# Nanobody design against a family 2 glycosyltransferase

The target was a glycosyltransferase family 2 protein from uncultured Oscillibacter sp.

Target sequence: MISVIMLTYNRERLVSRAIESILNQTYRDFEFLIVDNGSTDKSGKIADTYAKQDARIRVIHRERGNIGAGRNTGLDAARGAYITFLDDDDWVEPDFLAFLWKMLEGSGADISICGTLGTIL

Starting nanobody, numbered sequentially rather than by an antibody scheme: QVQLVETGGGLVQAGGSLRLSCAASGRTDSINSTAWFRQAPGTEREFVALIISGGRTYYADSVKGRFVISRDNDKNMAYLQMNSLKSEDTAIYYCGALVVSRIPGTDRPLLDFYWGQGTQVTVSS

The two are predicted to dock like this:
């Protein structure tokens, strides 16, 4: 399972596009953690609405902090074996997670690469 | 961050050869794996070839024996040598890079994936 973590702050015009791009992924073995970093606009409410519609989405509301603090909140809640971040003003094509998994699975099938992925960095 | 730029696309006759290049810039020393993907009009993007940090290569069945992926780490380049080209190979070709890093305080790997903008390959009969 891949944990997709998105930190959002005052991005009400773009956050739906980011969320929809993850919901439209062809690879389905993921969780999506949305960390609302103290938004004062509709960003947090928009995220909550999506979470009611899809159980793979979890929303965490926190006081505004720096990017690292917000990402750590997501990391602490993450349950996936692998982590990827998405910016709240960005989007990914429907095959993004499938290709990410393909590259990872190919690497993981090689014993030397599995050890490398687990220890290199 | 890593930026990827593909070059070497163009028009080629069936049975011909073409070599695509993927130039990486930025944090290139963190790249774990490089791959080529392609997308023809009206189809889903598909995997073509992968080269991993140890140098092992993997290919889609449709290109096996005709295409060769390689890299030059000193130049931050990856290549796709395409031989015995067919009209079915007509597509936009994208290089992609997987960066795998360690997050302090957890043993779970962080995955970052980067795409180039693509280069058109057209195979005429």
């Amino acid at each position: 399972m891949i944990s997709v973590i998105m930190l959002t702050y005052n991005r009400e015009r773009l956050v739906s596009r980011a969320i929809e791009s993850i919901l439209n992924q062809t690879y389905r073995d993921f969780e999506f953690l949305i960390v609302d970093n103290g938004s004062t606009d509709k960003s947090g409410k928009i995220a909550d609405t999506y979470a009611k519609q899809d159980a793979r989405i979890r929303v965490i509301h926190r006081e505004r902090g720096n990017i690292g603090a917000g990402r750590n909140t997501g990391l602490d809640a993450a349950r996936g074996a692998y982590i990827t971040f998405l910016d709240d003003d960005d989007w990914v094509e429907p095959d993004f997670l499938a290709f990410l998994w393909k590259m990872l699975e190919g690497s993981g099938a090689d014993i030397s690469i599995c050890g490398t992925l687990g220890t290199i960095l | 961050q890593v930026q990827l730029v593909e070059t070497g696309g163009g028009l080629v006759q069936a049975g011909g050869s073409l070599r695509l290049s993927c130039a990486a810039s930025g944090r290139t020393d963190s790249i774990n794996s490089t791959a080529w993907f392609r997308q023809a009009p009206g189809t889903e993007r598909e995997f073509v070839a992968l080269i991993i940090s140890g140098g092992r290569t993997y290919y889609a069945d449709s290109v096996k024996g005709r295409f060769v992926i390689s890299r030059d780490n000193d130049k931050n380049m990856a290549y796709l040598q395409m031989n015995s080209l067919k009209s079915e190979d007509t597509a936009i070709y994208y290089c992609g890079a997987l960066v795998v890093s360690r997050i302090p305080g957890t043993d779970r790997p962080l995955l970052d994936f980067y795409w180039g903008q693509g280069t058109q390959v057209t195979v005429s009969s």

All structures and effects on binding described here were predicted by computation, not measured in a laboratory.

Round 1. Arg56→Lys, in the binder's CDR2, was predicted to leave binding about the same. Arginine had formed a salt bridge with target Asp110, whereas lysine found no lasting partner and the binder shifted. That bridge therefore seemed dispensable, and the starting design remained the template.

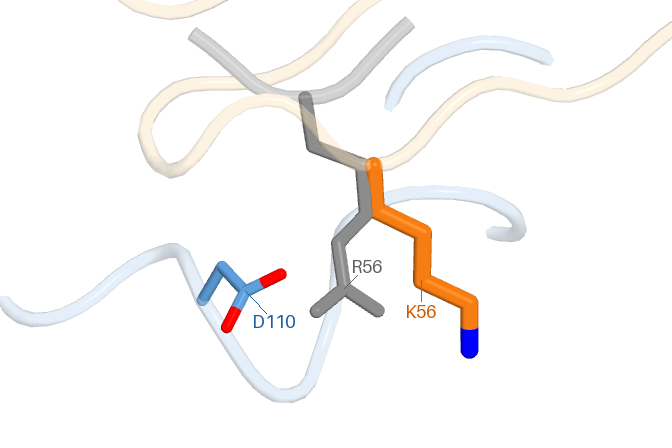
Arg56→Lys near target Asp110, with the old side chain gray, the new one orange and the target blue. Here and below, any dashes link polar atoms that lie close in one sampled model; the description keeps to bonds found in a majority of the models.

Round 2. Arg102→Met + Leu111→Phe, both in CDR3, was predicted to destabilize the complex severely and was dropped. Arg102 had only grazed target Leu121, but Leu111 had nestled against target Tyr82, Leu100 and Leu104, its backbone hydrogen-bonded to Ile83 and Thr84. The variant could not be placed reliably. Phenylalanine may have been too bulky for that site, although neither mutation was tested alone.

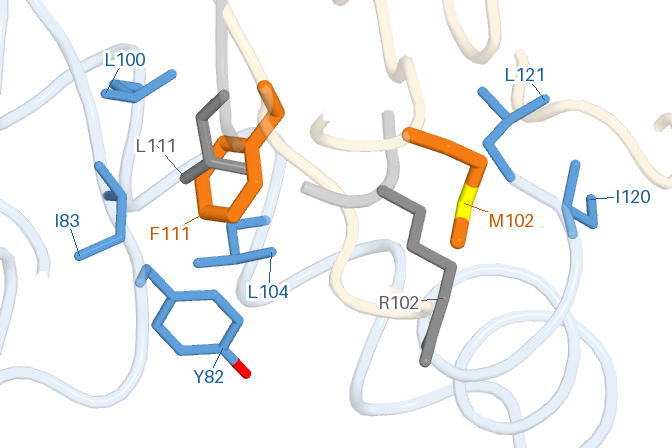
Arg102→Met + Leu111→Phe laid onto the template's pose, with target Tyr82, Ile83, Leu100, Leu104 and Leu121.

Round 3. Ile52→Leu, in CDR2, was expected neither to help nor to hurt. Isoleucine had rested against target Ser107 and Asp110, and leucine kept only Ser107 as the binder moved. The branching of this side chain apparently mattered little, and the template stood.

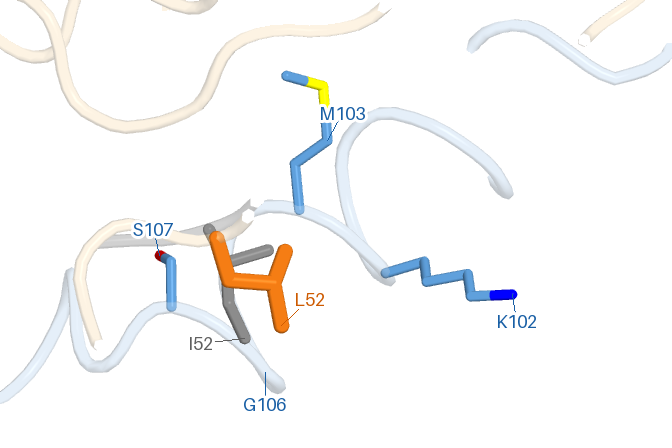
Ile52→Leu with target Lys102, Met103, Gly106 and Ser107, the old binder laid onto the new pose.

Round 4. Pro109→Lys, in CDR3, was predicted to stabilize the complex and gave a new template. Like proline, lysine lay against target Tyr82 and paired its backbone with Ile83, but it added a backbone hydrogen bond to target Ala81. Proline lacks an amide hydrogen, so supplying one plausibly contributed. In the shifted pose, binder Ser33 bonded to the backbone of target Met103 and binder Phe113 reached target Phe99, while binder Ile103 left target Leu75.

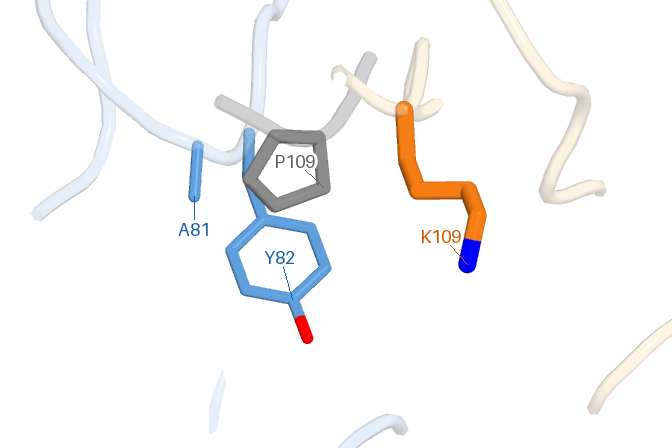
Pro109→Lys with target Ala81 and Tyr82, the old binder laid onto the new pose.

Round 5. Tyr114→Trp, in CDR3, made no appreciable difference to predicted binding and was not kept. Tyrosine had only brushed target Leu121, and tryptophan held no consistent contact, suggesting a position outside the main interface.

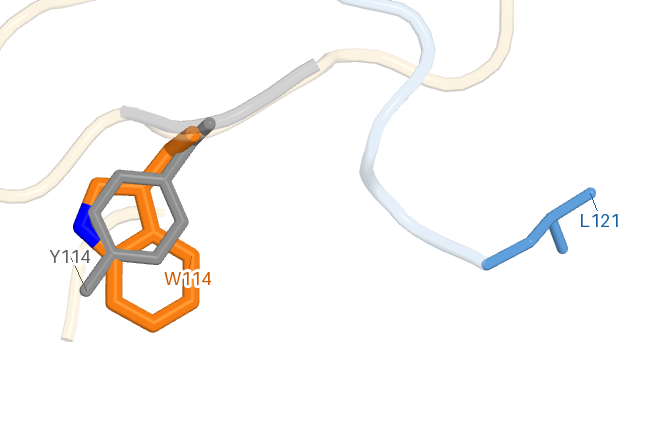
Tyr114→Trp with target Leu121.

Round 6. Asn32→Asp + Ser33→Glu, in CDR1, was expected to hurt, so the template was unchanged. Binder position 32 lost its faint contact with target Met103 and Leu104. Glu33 still leaned on target Met103 but hydrogen-bonded to Ser107 instead of the Met103 backbone. A carboxylate cannot donate to a backbone carbonyl as serine can, which may explain the loss, though Asp32 could share the blame.

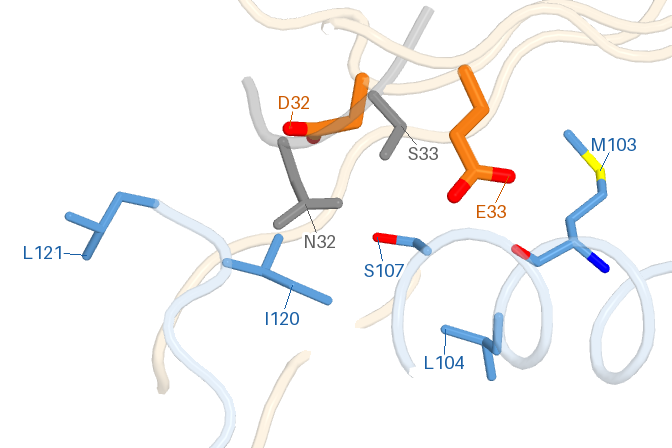
Asn32→Asp + Ser33→Glu with target Met103, Leu104 and Ser107.

Round 7. Arg108→Lys, in CDR3, was expected to help and was carried forward. Arginine had hydrogen-bonded to the backbone of target Leu75 and Ala78 while lying against Ala81 and Ile83. Lysine gave up those bonds and settled against target Ala78 and Ile83. Binder Ile103 regained target Leu75, although binder Leu111 lost its bond to target Thr84. The slimmer side chain perhaps fitted this largely nonpolar patch better.

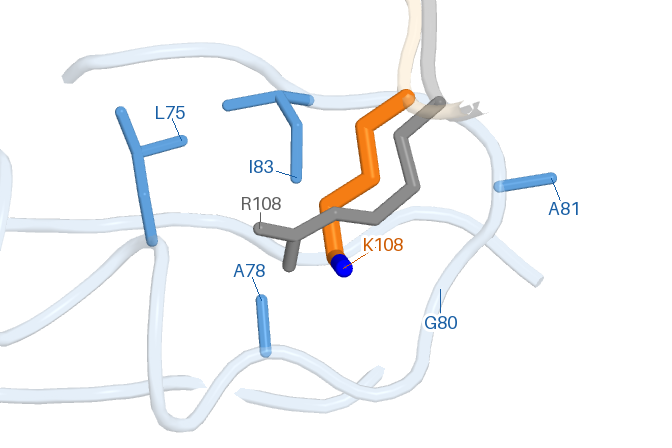
Arg108→Lys with target Leu75, Ala78, Gly80, Ala81 and Ile83.

Round 8. Ser33→Thr + Arg56→Lys, in CDR1 and CDR2, was predicted to stabilize the complex, and both entered the template. Threonine preserved serine's contact and hydrogen bond with target Met103 while adding a methyl group. Arg56 had no stable partner by then, and Lys56 merely skimmed target Glu105 and Gly106. Binder Phe37, Phe47 and Leu50 gained contact with target Met103, Gly108 and Gly106 respectively, while binder Ala35 left Met103. This repacking may explain the gain. Arg56→Lys had been neutral alone, but on an earlier template, so the credit stayed with the pair.

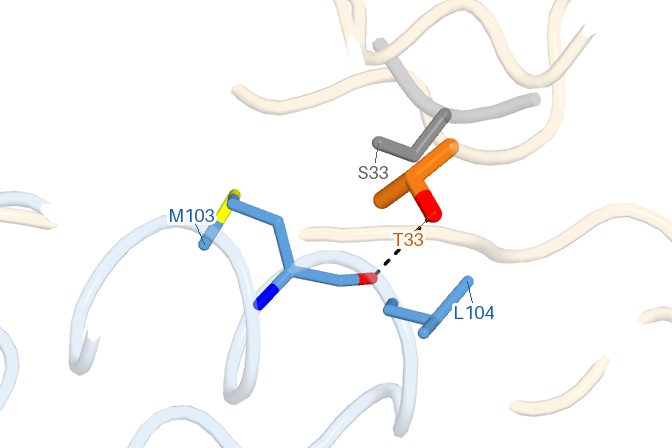
Ser33→Thr with target Met103 and Leu104.

Round 9. Phe113→Asn, in CDR3, was predicted to destabilize the complex and was set aside. The ring had covered Phe99 and Met103 on a target helix, whereas asparagine scarcely reached target Phe96, Leu100 and Met103. A small polar amide was probably a poor match for that hydrophobic surface. The binder also moved, its Phe47 losing target Gly108 and Ile111 and its Arg45 forming a salt bridge with target Asp95.

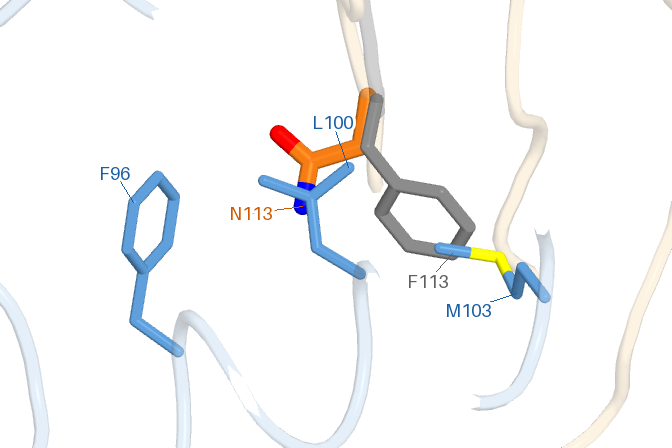
Phe113→Asn with target Phe96, Leu100 and Met103, the old binder laid onto the new pose.

Round 10. With Asn32→His, in CDR1, predicted stability stayed about level. Histidine sat against target Leu104, where asparagine had made only glancing contact with Met103 and Leu104. The closer fit brought no evident benefit, and the template kept Asn32.

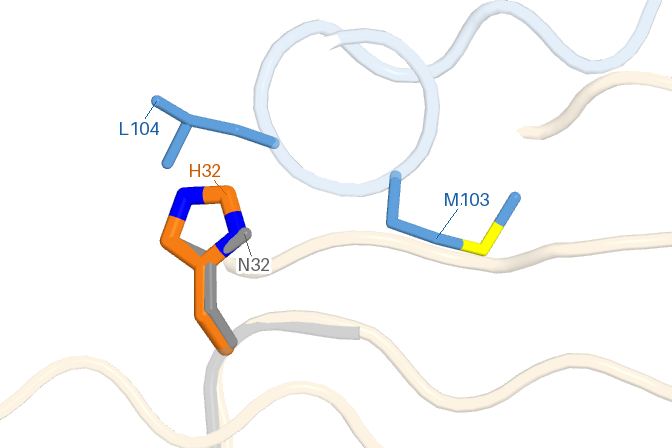
Asn32→His with target Met103 and Leu104.

Round 11. Thr33→Asp + Val100→Gly, in CDR1 and CDR3, was expected to hurt badly and was discarded. Aspartate traded threonine's hold on target Met103 for a hydrogen bond to Ser107, the partner glutamate had found in round 6. Binder position 100 went from grazing target Leu104 to grazing Cys114, and the shifted binder again lost the contacts of its Phe47 with target Gly108 and Ile111. The missing hydroxyl, a loop loosened by glycine, or both could have been responsible.

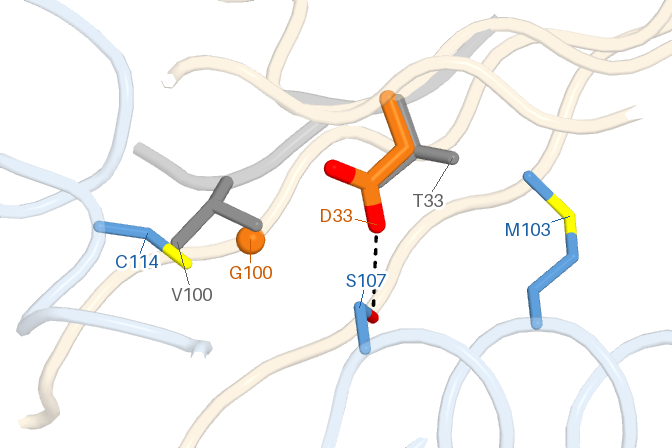
Thr33→Asp + Val100→Gly with target Met103, Ser107 and Cys114, the old binder laid onto the new pose.

Round 12. Lys109→Tyr, in CDR3, was expected to hurt, and lysine stayed. Tyrosine retained the backbone bonds to target Ala81 and Ile83 and the contact with Tyr82, so local contacts did not explain the result. The cost may have come from a shift that pulled binder Phe47 off target Ile111 and moved binder Tyr58 from target Gly108 and Ala109 to Gly106. Backbone pairing was apparently not all that mattered here.

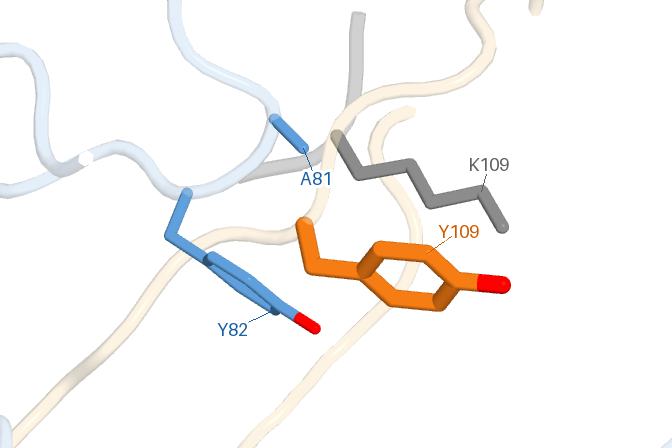
Lys109→Tyr with target Ala81 and Tyr82.

Round 13. Leu50→Gln, in CDR2, was predicted to destabilize the complex greatly and was not adopted. Leucine had lain against target Gly106. Glutamine instead hydrogen-bonded to the backbone of target Met103, while binder Thr33 lost its own bond there and binder Phe47 left target Gly108 and Ile111. The amide may have competed with Thr33 and drawn the binder into a poorer position.

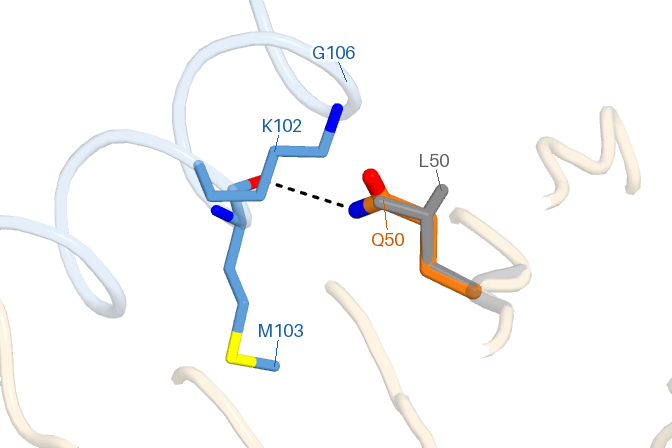
Leu50→Gln with target Lys102, Met103 and Gly106, the old binder laid onto the new pose.

Round 14. For Tyr114→His, in CDR3, no real change in binding was predicted, and the template stood. Neither residue engaged the target consistently, although binder Leu111 regained contact with target Leu104. As in round 5, this position seemed tolerant of a different ring.

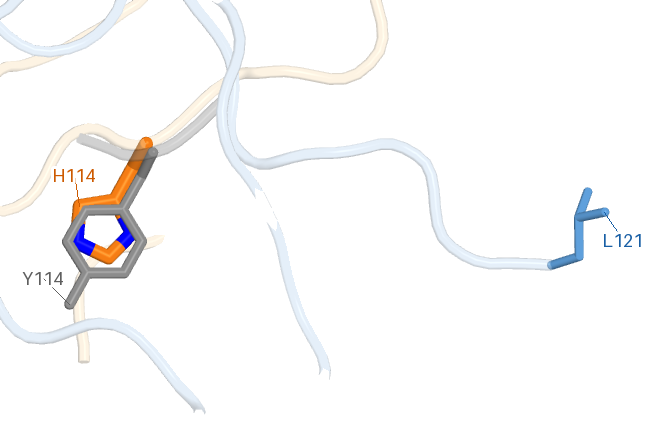
Tyr114→His with target Leu121.

Round 15. Leu110→Tyr + Leu111→Arg, in CDR3, was expected to hurt severely and was rejected. The leucines had lined a target strand, Leu110 against its Ile83 and Phe85, and Leu111 against its Tyr82 with a backbone bond to Ile83. No dependable arrangement emerged for the variant. Added bulk and charge probably disrupted this hydrophobic fit, but the two effects could not be separated.

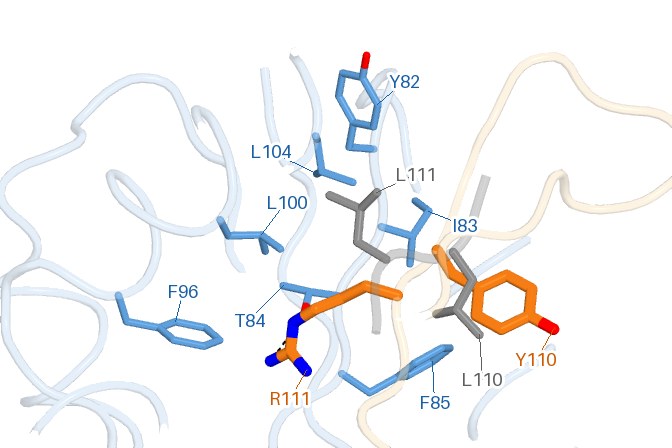
Leu110→Tyr + Leu111→Arg with target Tyr82, Ile83, Thr84, Phe85, Phe96, Leu100 and Leu104.

The best design was the template from round 8, carrying Ser33→Thr + Arg56→Lys + Arg108→Lys + Pro109→Lys. It was predicted to form a far more stable complex than the starting nanobody, with a confidently modelled interface.

Final sequence: QVQLVETGGGLVQAGGSLRLSCAASGRTDSINTTAWFRQAPGTEREFVALIISGGKTYYADSVKGRFVISRDNDKNMAYLQMNSLKSEDTAIYYCGALVVSRIPGTDKKLLDFYWGQGTQVTVSS

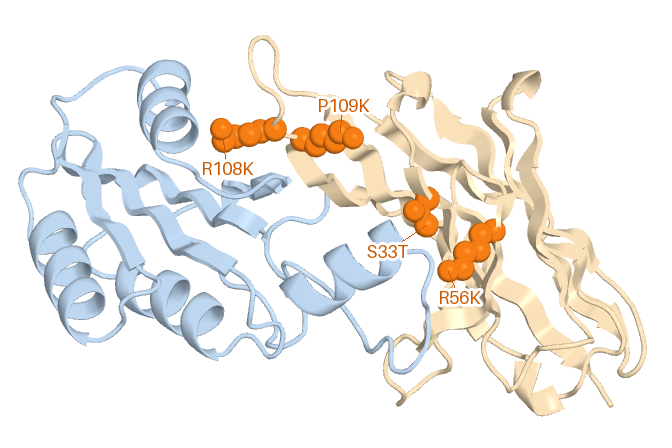
The final complex, with the target pale blue, the binder pale orange and the side chains that differ from the start as orange spheres.

The predictions favored a CDR3 whose backbone paired with target Ala81 and Ile83. Lysine was preferred to arginine at binder position 108, and to proline or tyrosine at 109. Binder Ile103, Leu110 and Leu111 supplied aliphatic contacts with target Leu75, Tyr82, Ile83 and Phe85. On the target helix, the models favored hydrophobic cover of Phe99 and Met103 by binder Phe113, alongside the unvaried Phe37, Leu98 and Trp115. They also favored a small hydroxyl side chain at binder position 33, bonded to the backbone of target Met103. Binder Leu50, Phe47 and Tyr58 offered aliphatic and aromatic surfaces to the target loop from Gly106 to Ile111.

The predictions argued against polar amides at binder positions 50 and 113. On the evidence of paired mutations only, they also disfavored acids at 33 and bulkier or charged replacements for the leucines at 110 and 111. Positions 32, 52, 56 and 114 tolerated the single mutations tried but gained nothing from them. Overall, the favored binder held the target's strand, helix and loop together, without trading that fit for a new hydrogen bond or salt bridge.